The target is a bacterial thioredoxin, a small protein that reduces disulfide bonds using a pair of active-site cysteines. The binding site surrounds the exposed Trp30. It takes in loop residues Ile29, Val59, Asp60, Ile71 to Ile74, Gly91 and Ala92, along with helical residues Gly32, Pro33, Leu36, Gln63 and Ala66.

Target sequence: MAAKAVTEHEWEAEVLQSPVPVLVDFWAIWCGPCRLIAPIVEELAVQYAGKLKVLKVDVDKEQNLAIRHGIMSIPTLLLFKNGQVVDQIVGALPKGVIEERVKRHLD

The starting design is a 69-residue minibinder: SFERRVRRRLFLMGPSLFEMVEELGIELDEEGFRRIRENLMLEPESEEEKRLFERLFREKYREYLRERR

Computed backbone of the complex, before any changes:
């Protein structure tokens, strides 16, 4: 899977210190809408490999990460650039909408 | 616990769950609640847990309807 799971222990290195923008998918197995966008997230991970890092956070396994980032609903995609959140995409939106928002921040 | 799982999943699903229920025309009867629970992967072990789910679901749905305004 091009979209990789990330844990709290890996967060600093994988997200905050990433040399490229990072799209983080906050999800859970029991979330139907999360399952609907999972293929889109995977497609973006493949399409923008080298320009975008795509990570997944299971909110049941990583509850502190979800709390720390104020995740109030799932799915939520957070886009990080240079260690800072630059966009928050809430809900199961079409691929084109998600992609357009992500592309704004790619070099 | 079952109750904790129900509350957490209803909270995190937020409007998306209720929008889906409305779009699919799911009635809030025994069959409808079964479909909703299956979608959320919640498996009650008793009639008491089924009634608990239904009560908590209706409470959140009322909140959703009020906030949609």
């Amino acid at each position: 899977m091009a979209a990789k799971a990330v844990t709290e222990h890996e967060w600093e290195a994988e997200v905050l210190q990433s040399p490229v923008p990072v799209l983080v998918d906050f999800w859970a197995i029991w979330c139907g809408p999360c399952r609907l966008i999972a293929p889109i997230v995977e497609e973006l991970a493949v399409q923008y490999a080298g320009k975008l890092k795509v990570l997944k956070v299971d909110v049941d396994k990583e509850q502190n990460l979800a709390i720390r980032h104020g995740i109030m609903s799932i799915p939520t995609l957070l886009l990080f650039k240079n260690g800072q959140v630059v966009d928050q995409i809430v809900g199961a939106l079409p691929k084109g909408v998600i992609e357009e928002r992500v592309k704004r921040h790619l070099d | 616990s079952f109750e904790r799982r129900v509350r957490r999943r209803l909270f995190l699903m937020g409007p998306s769950l209720f929008e889906m229920v409305e779009e699919l025309g799911i009635e809030l009867d025994e069959e409808g609640f079964r479909r909703i629970r299956e979608n959320l992967m919640l498996e009650p072990e008793s009639e008491e847990e089924k009634r608990l789910f239904e009560r908590l679901f209706r409470e959140k749905y009322r909140e959703y309807l009020r906030e949609r305004r």

All structures here are predictions, and every verdict on binding is computed from their interfaces rather than measured.

The binder's first helix supplies most of the initial interface. Its Arg8 forms a salt bridge with target Asp60, hydrogen-bonds to the backbone of Val59 and rests against Gln63. Binder Phe11 lies on target Met72, while binder Arg9, Leu12, Met13 and Met41 gather around target Trp30. Each variant is made from, and compared with, the best design so far, called the incumbent.

With R9K, predicted affinity falls. Binder Arg9 lies against target Trp30, where its flat, charged guanidinium group could pair well with the indole ring. Lysine keeps the charge but lacks the flat group. The variant cannot be placed reliably on the target, so in this setting charge alone does not seem to be enough.

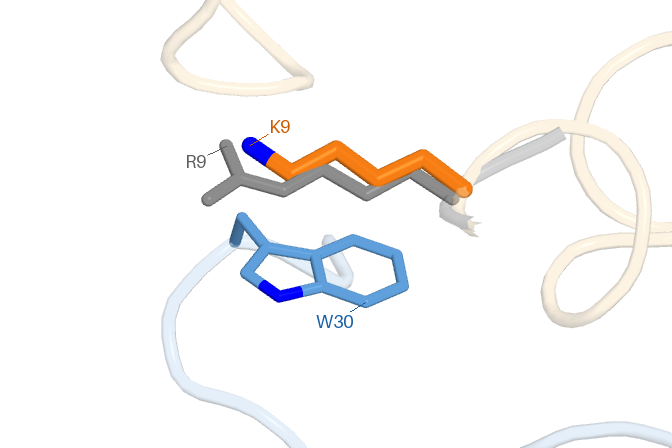
R9K beside target Trp30, with the old side chain in gray, the new one in orange and target residues in blue. Here and below, any dashes link polar atoms that lie close in one sampled model; the description keeps to bonds found in a majority of the models.

The L12F variant is expected to be a weaker binder. Leu12, in the first helix, touches target Trp30 and Ile74 and makes a backbone-to-backbone hydrogen bond with Ile74. Phenylalanine is also hydrophobic, but larger and more rigid. Its complex is too uncertain to show how the ring would sit.

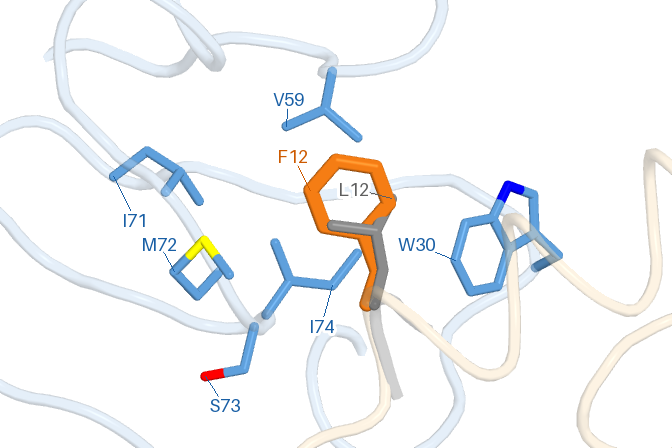
L12F with target Trp30, Val59 and Ile71 to Ile74.

R9P gives a poorer predicted binder, with no dependable binding mode. Proline removes the long side chain that meets target Trp30. It also lacks the amide hydrogen needed for helical hydrogen bonding, so it may distort the binder's first helix.

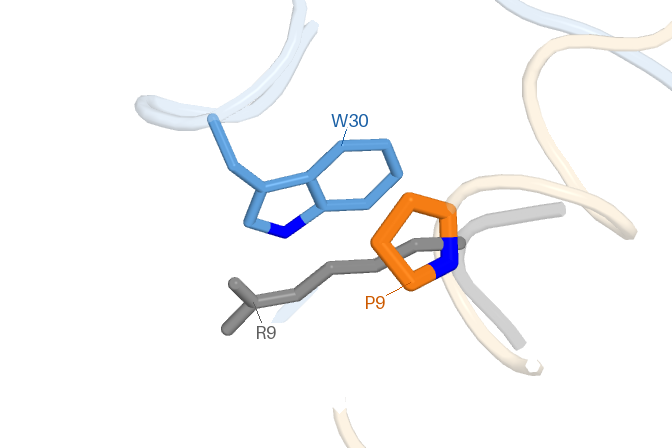
R9P next to target Trp30.

Predicted affinity rises with L12Y, and this variant becomes the incumbent. Tyr12 keeps leucine's contacts with target Trp30 and Ile74, including the backbone hydrogen bond, and extends to Val59, Ile71 and Ser73. It appears to fill the space between the target's loops more completely. Size cannot be the whole explanation, given the result with phenylalanine. The hydroxyl may suit a partly exposed position, although no hydrogen bond is identified for it.

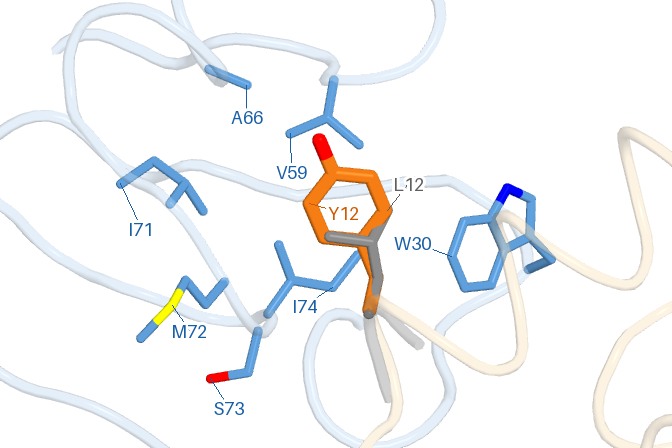
L12Y among target Trp30, Val59, Ala66 and Ile71 to Ile74.

On the Tyr12 background, L40H makes predicted affinity fall sharply. Leu40, in the binder's third helix, only grazes target Trp30, yet with histidine the complex is no longer modelled with confidence. So light a contact hardly explains the loss. Leucine may also support the binder's own fold in a way that a polar ring cannot.

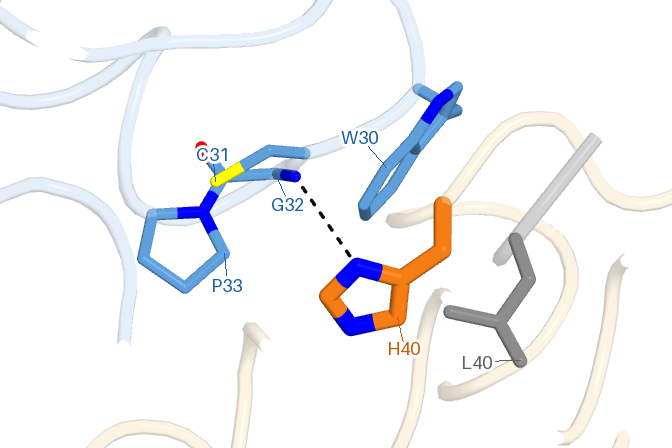
L40H near target Trp30, Cys31, Gly32 and Pro33.

M41G is expected to be a much weaker binder. Met41 reaches from a binder loop to target Trp30, and its flexible, sulfur-containing side chain is well suited to an aromatic surface. Glycine removes that side chain and probably loosens the loop. The variant has no trustworthy placement on the target.

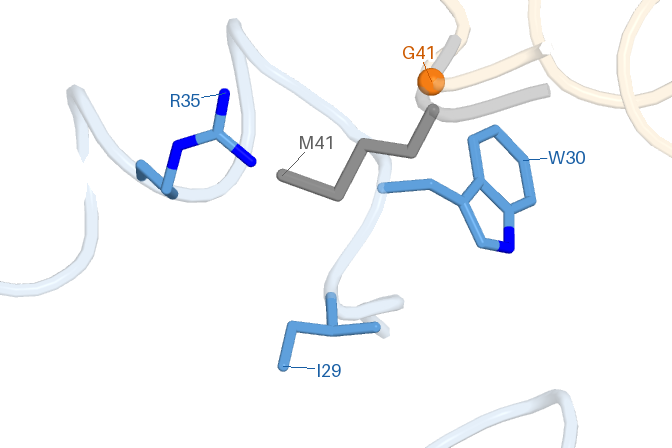
M41G with target Ile29, Trp30 and Arg35.

The double variant R9H+M41I is a far poorer predicted binder. Both original residues contact target Trp30, and their replacement leaves the docking uncertain. Histidine is shorter than arginine and mostly uncharged, while isoleucine branches near the backbone and lacks methionine's reach. Either mutation, or both, could be responsible.

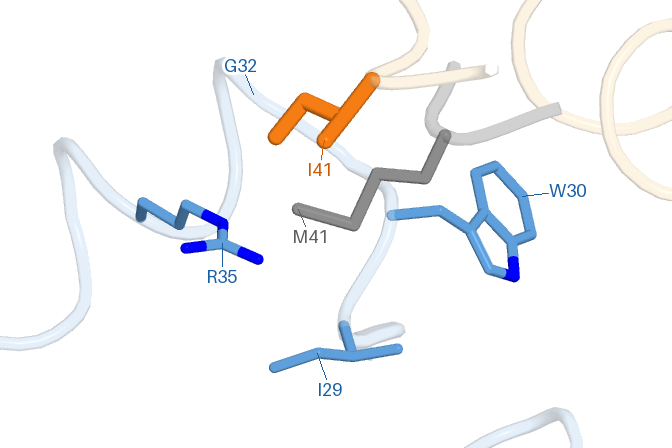
The M41I mutation of this pair, with target Ile29, Trp30, Gly32 and Arg35.

For R9Y+L40M, predicted affinity drops steeply. Binder Arg9 lies on target Trp30 and Leu40 sits at its edge. Aromatic tyrosine and hydrophobic methionine are both plausible neighbors for an indole, but no convincing complex results. This variant cannot separate their effects.

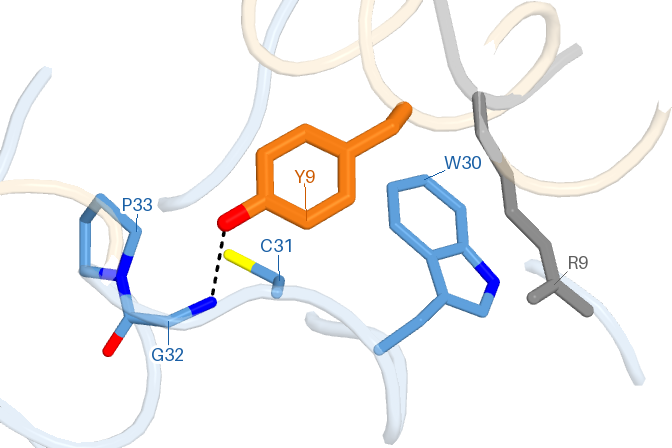
The R9Y mutation of this pair, near target Trp30, Cys31, Gly32 and Pro33.

N39D yields a better predicted binder and joins Tyr12 in the incumbent. Position 39, in the binder's third helix, makes only glancing contact with target Trp30 both before and after, so direct contacts do not explain the gain. The mutation adds a negative charge with little change in shape, which might be favorable given the positively charged Arg35 on this face of the target.

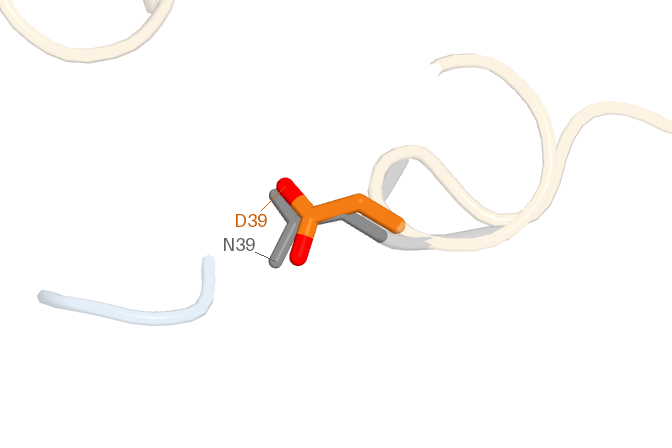
N39D on the binder, with no target residue near enough to be drawn.

Introduced alone into the new incumbent, R9Y is expected to give a much weaker binder. Tyrosine again replaces the arginine that lies against target Trp30, and again the placement becomes unreliable. The mutation is therefore damaging without L40M. An uncharged ring seems a poor substitute for a long, flexible cation here.

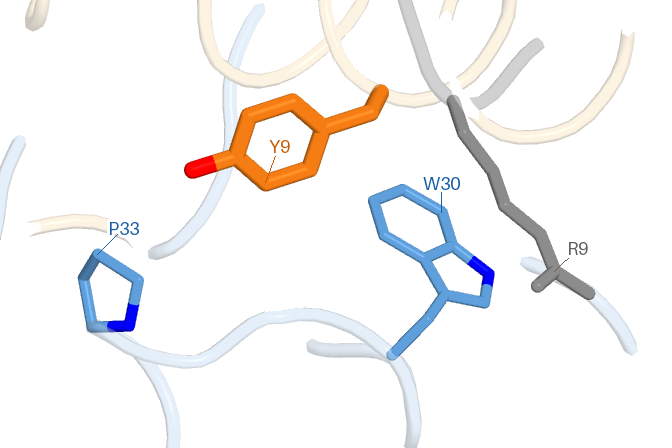
R9Y with target Trp30 and Pro33.

With L17H, predicted affinity rises, and the mutation is carried forward. Leu17, in the binder's second helix, has no persistent contact with the target, whereas His17 rests against target Pro33. Aromatic rings often pair well with the ring of proline.

The surrounding interface also rearranges. Binder Ser16 now touches target Pro33 and hydrogen-bonds to the backbone of Ala92, and binder Met20 meets Gly32. Meanwhile, binder Met13 gives up its contacts with Trp30, Cys31 and Pro33. The gain probably reflects this broader engagement of the second helix as well as the histidine itself.

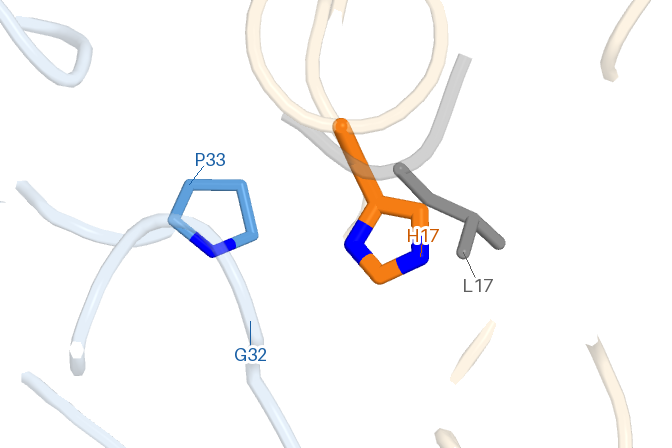
L17H with target Gly32 and Pro33, the old binder being laid onto the new pose.

F11Y leaves predicted affinity essentially unchanged, so the incumbent keeps Phe11. Either ring lies against target Met72 from the binder's first helix. The contact presumably depends on the aromatic face that the two residues share, and the hydroxyl adds nothing evident.

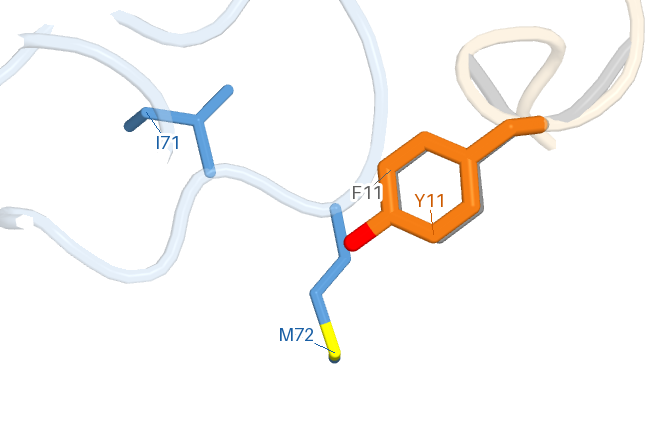
F11Y beside target Ile71 and Met72.

The E23R variant is expected to bind about as well as the incumbent and is not retained. Neither glutamate nor arginine at this position in the binder's second helix makes a lasting contact with the target, which probably explains why reversing the charge matters so little.

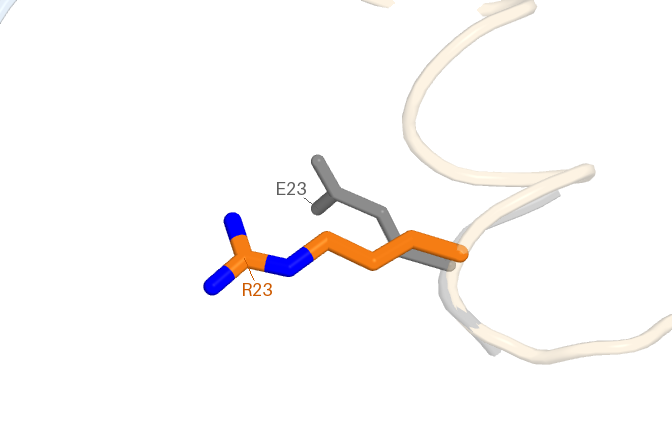
E23R on the binder, with no target residue within drawing range.

R9K+L24E is expected to be a stronger binder and takes over as incumbent. Lys9 lies against target Trp30 as arginine did, and position 24, in the second helix, stays clear of the target as either residue. Elsewhere, binder Arg8 gains a packing contact with target Asp60, while binder Tyr12 loses touch with Trp30 and binder Asp39 loses a salt bridge it had been making with target Arg35.

These shifts do not clearly explain the gain, and neither mutation can be credited alone. R9K lowers predicted affinity in the starting design, but here it is accompanied by Glu24, Tyr12, His17 and Asp39. A mutation's effect can depend on the sequence around it.

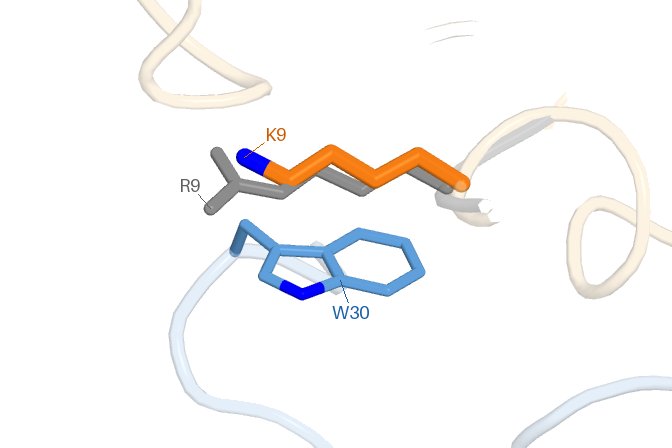
The R9K mutation of this pair, beside target Trp30.

Predicted affinity falls a long way with R8H+K9Q, and the complex becomes uncertain. Histidine is probably too short, and too seldom charged, to reproduce Arg8's salt bridge with target Asp60 and hydrogen bond to Val59, and it may also miss Gln63. Glutamine removes the positive charge beside target Trp30. Both are plausible causes, but neither is tested separately.

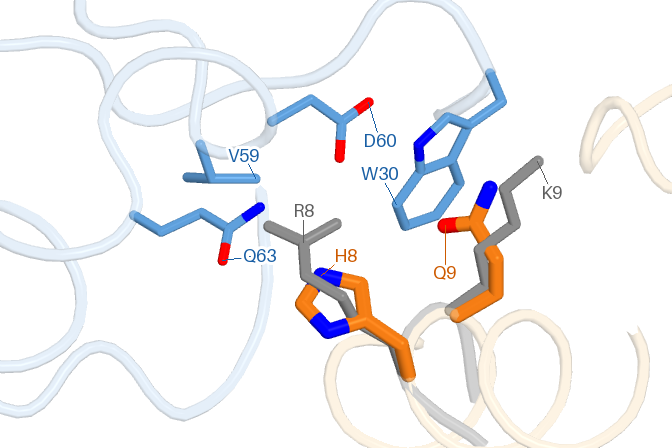
R8H+K9Q with target Trp30, Val59, Asp60 and Gln63, the variant being laid onto the earlier design's pose.

S16L produces a far poorer predicted binder. Leucine, in the binder's second helix, still touches target Pro33 and lies against Ala92, but serine's hydrogen bond to the Ala92 backbone disappears. Binder Met20 also loses contact with target Leu36, and Arg8 no longer packs closely with Asp60. The larger side chain appears to sacrifice a polar anchor and nudge the binder out of position.

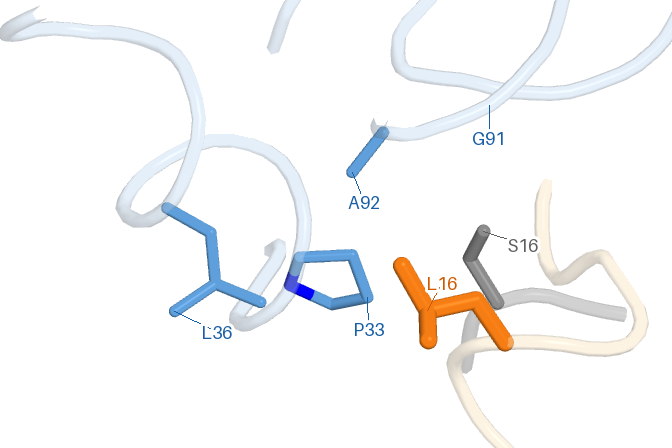
S16L among target Pro33, Leu36, Gly91 and Ala92.

The best design overall is thus R9K+L12Y+L17H+L24E+N39D. It has a confidently modelled interface and is a far better predicted binder than the start.

Final sequence: SFERRVRRKLFYMGPSHFEMVEEEGIELDEEGFRRIREDLMLEPESEEEKRLFERLFREKYREYLRERR

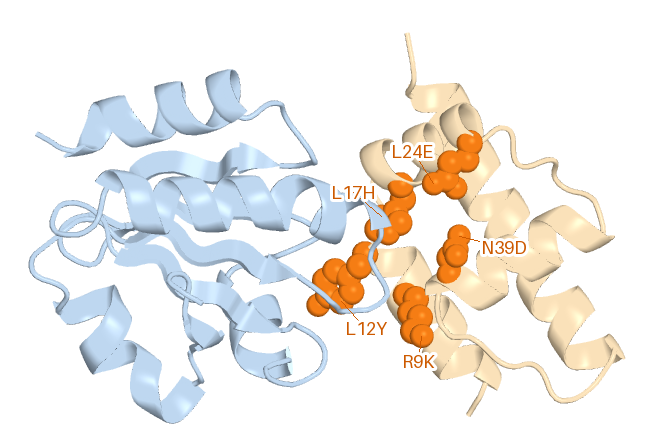
The final complex, with the target in pale blue, the binder in pale orange and the side chains that differ from the start as orange spheres.

The predictions favor a binder that surrounds target Trp30 and anchors itself on either side. Against the indole, they favor a long, positively charged residue at binder position 9, arginine or, in the right background, lysine, together with hydrophobic Leu40 and Met41. On one side, Arg8 pairs with target Asp60 and the Val59 backbone, and an aromatic ring at position 11 covers Met72. Tyr12 fits between target Val59 and Ile71 to Ile74 while keeping its backbone hydrogen bond. On the other side, the small, polar Ser16 bonds to the target's Ala92 backbone, His17 meets Pro33, and Met20 covers Gly32, Pro33 and Leu36. Acidic residues at binder positions 24 and 39 accompany predicted gains, though their roles are unclear.

The predictions disfavor proline or tyrosine at position 9, phenylalanine at 12, leucine at 16, histidine at 40, glycine at 41, and the joint loss of positive charge at 8 and 9. At this site, added hydrophobic bulk is not enough: the favored side chains fit the local surface while preserving hydrogen bonds to the target's backbone.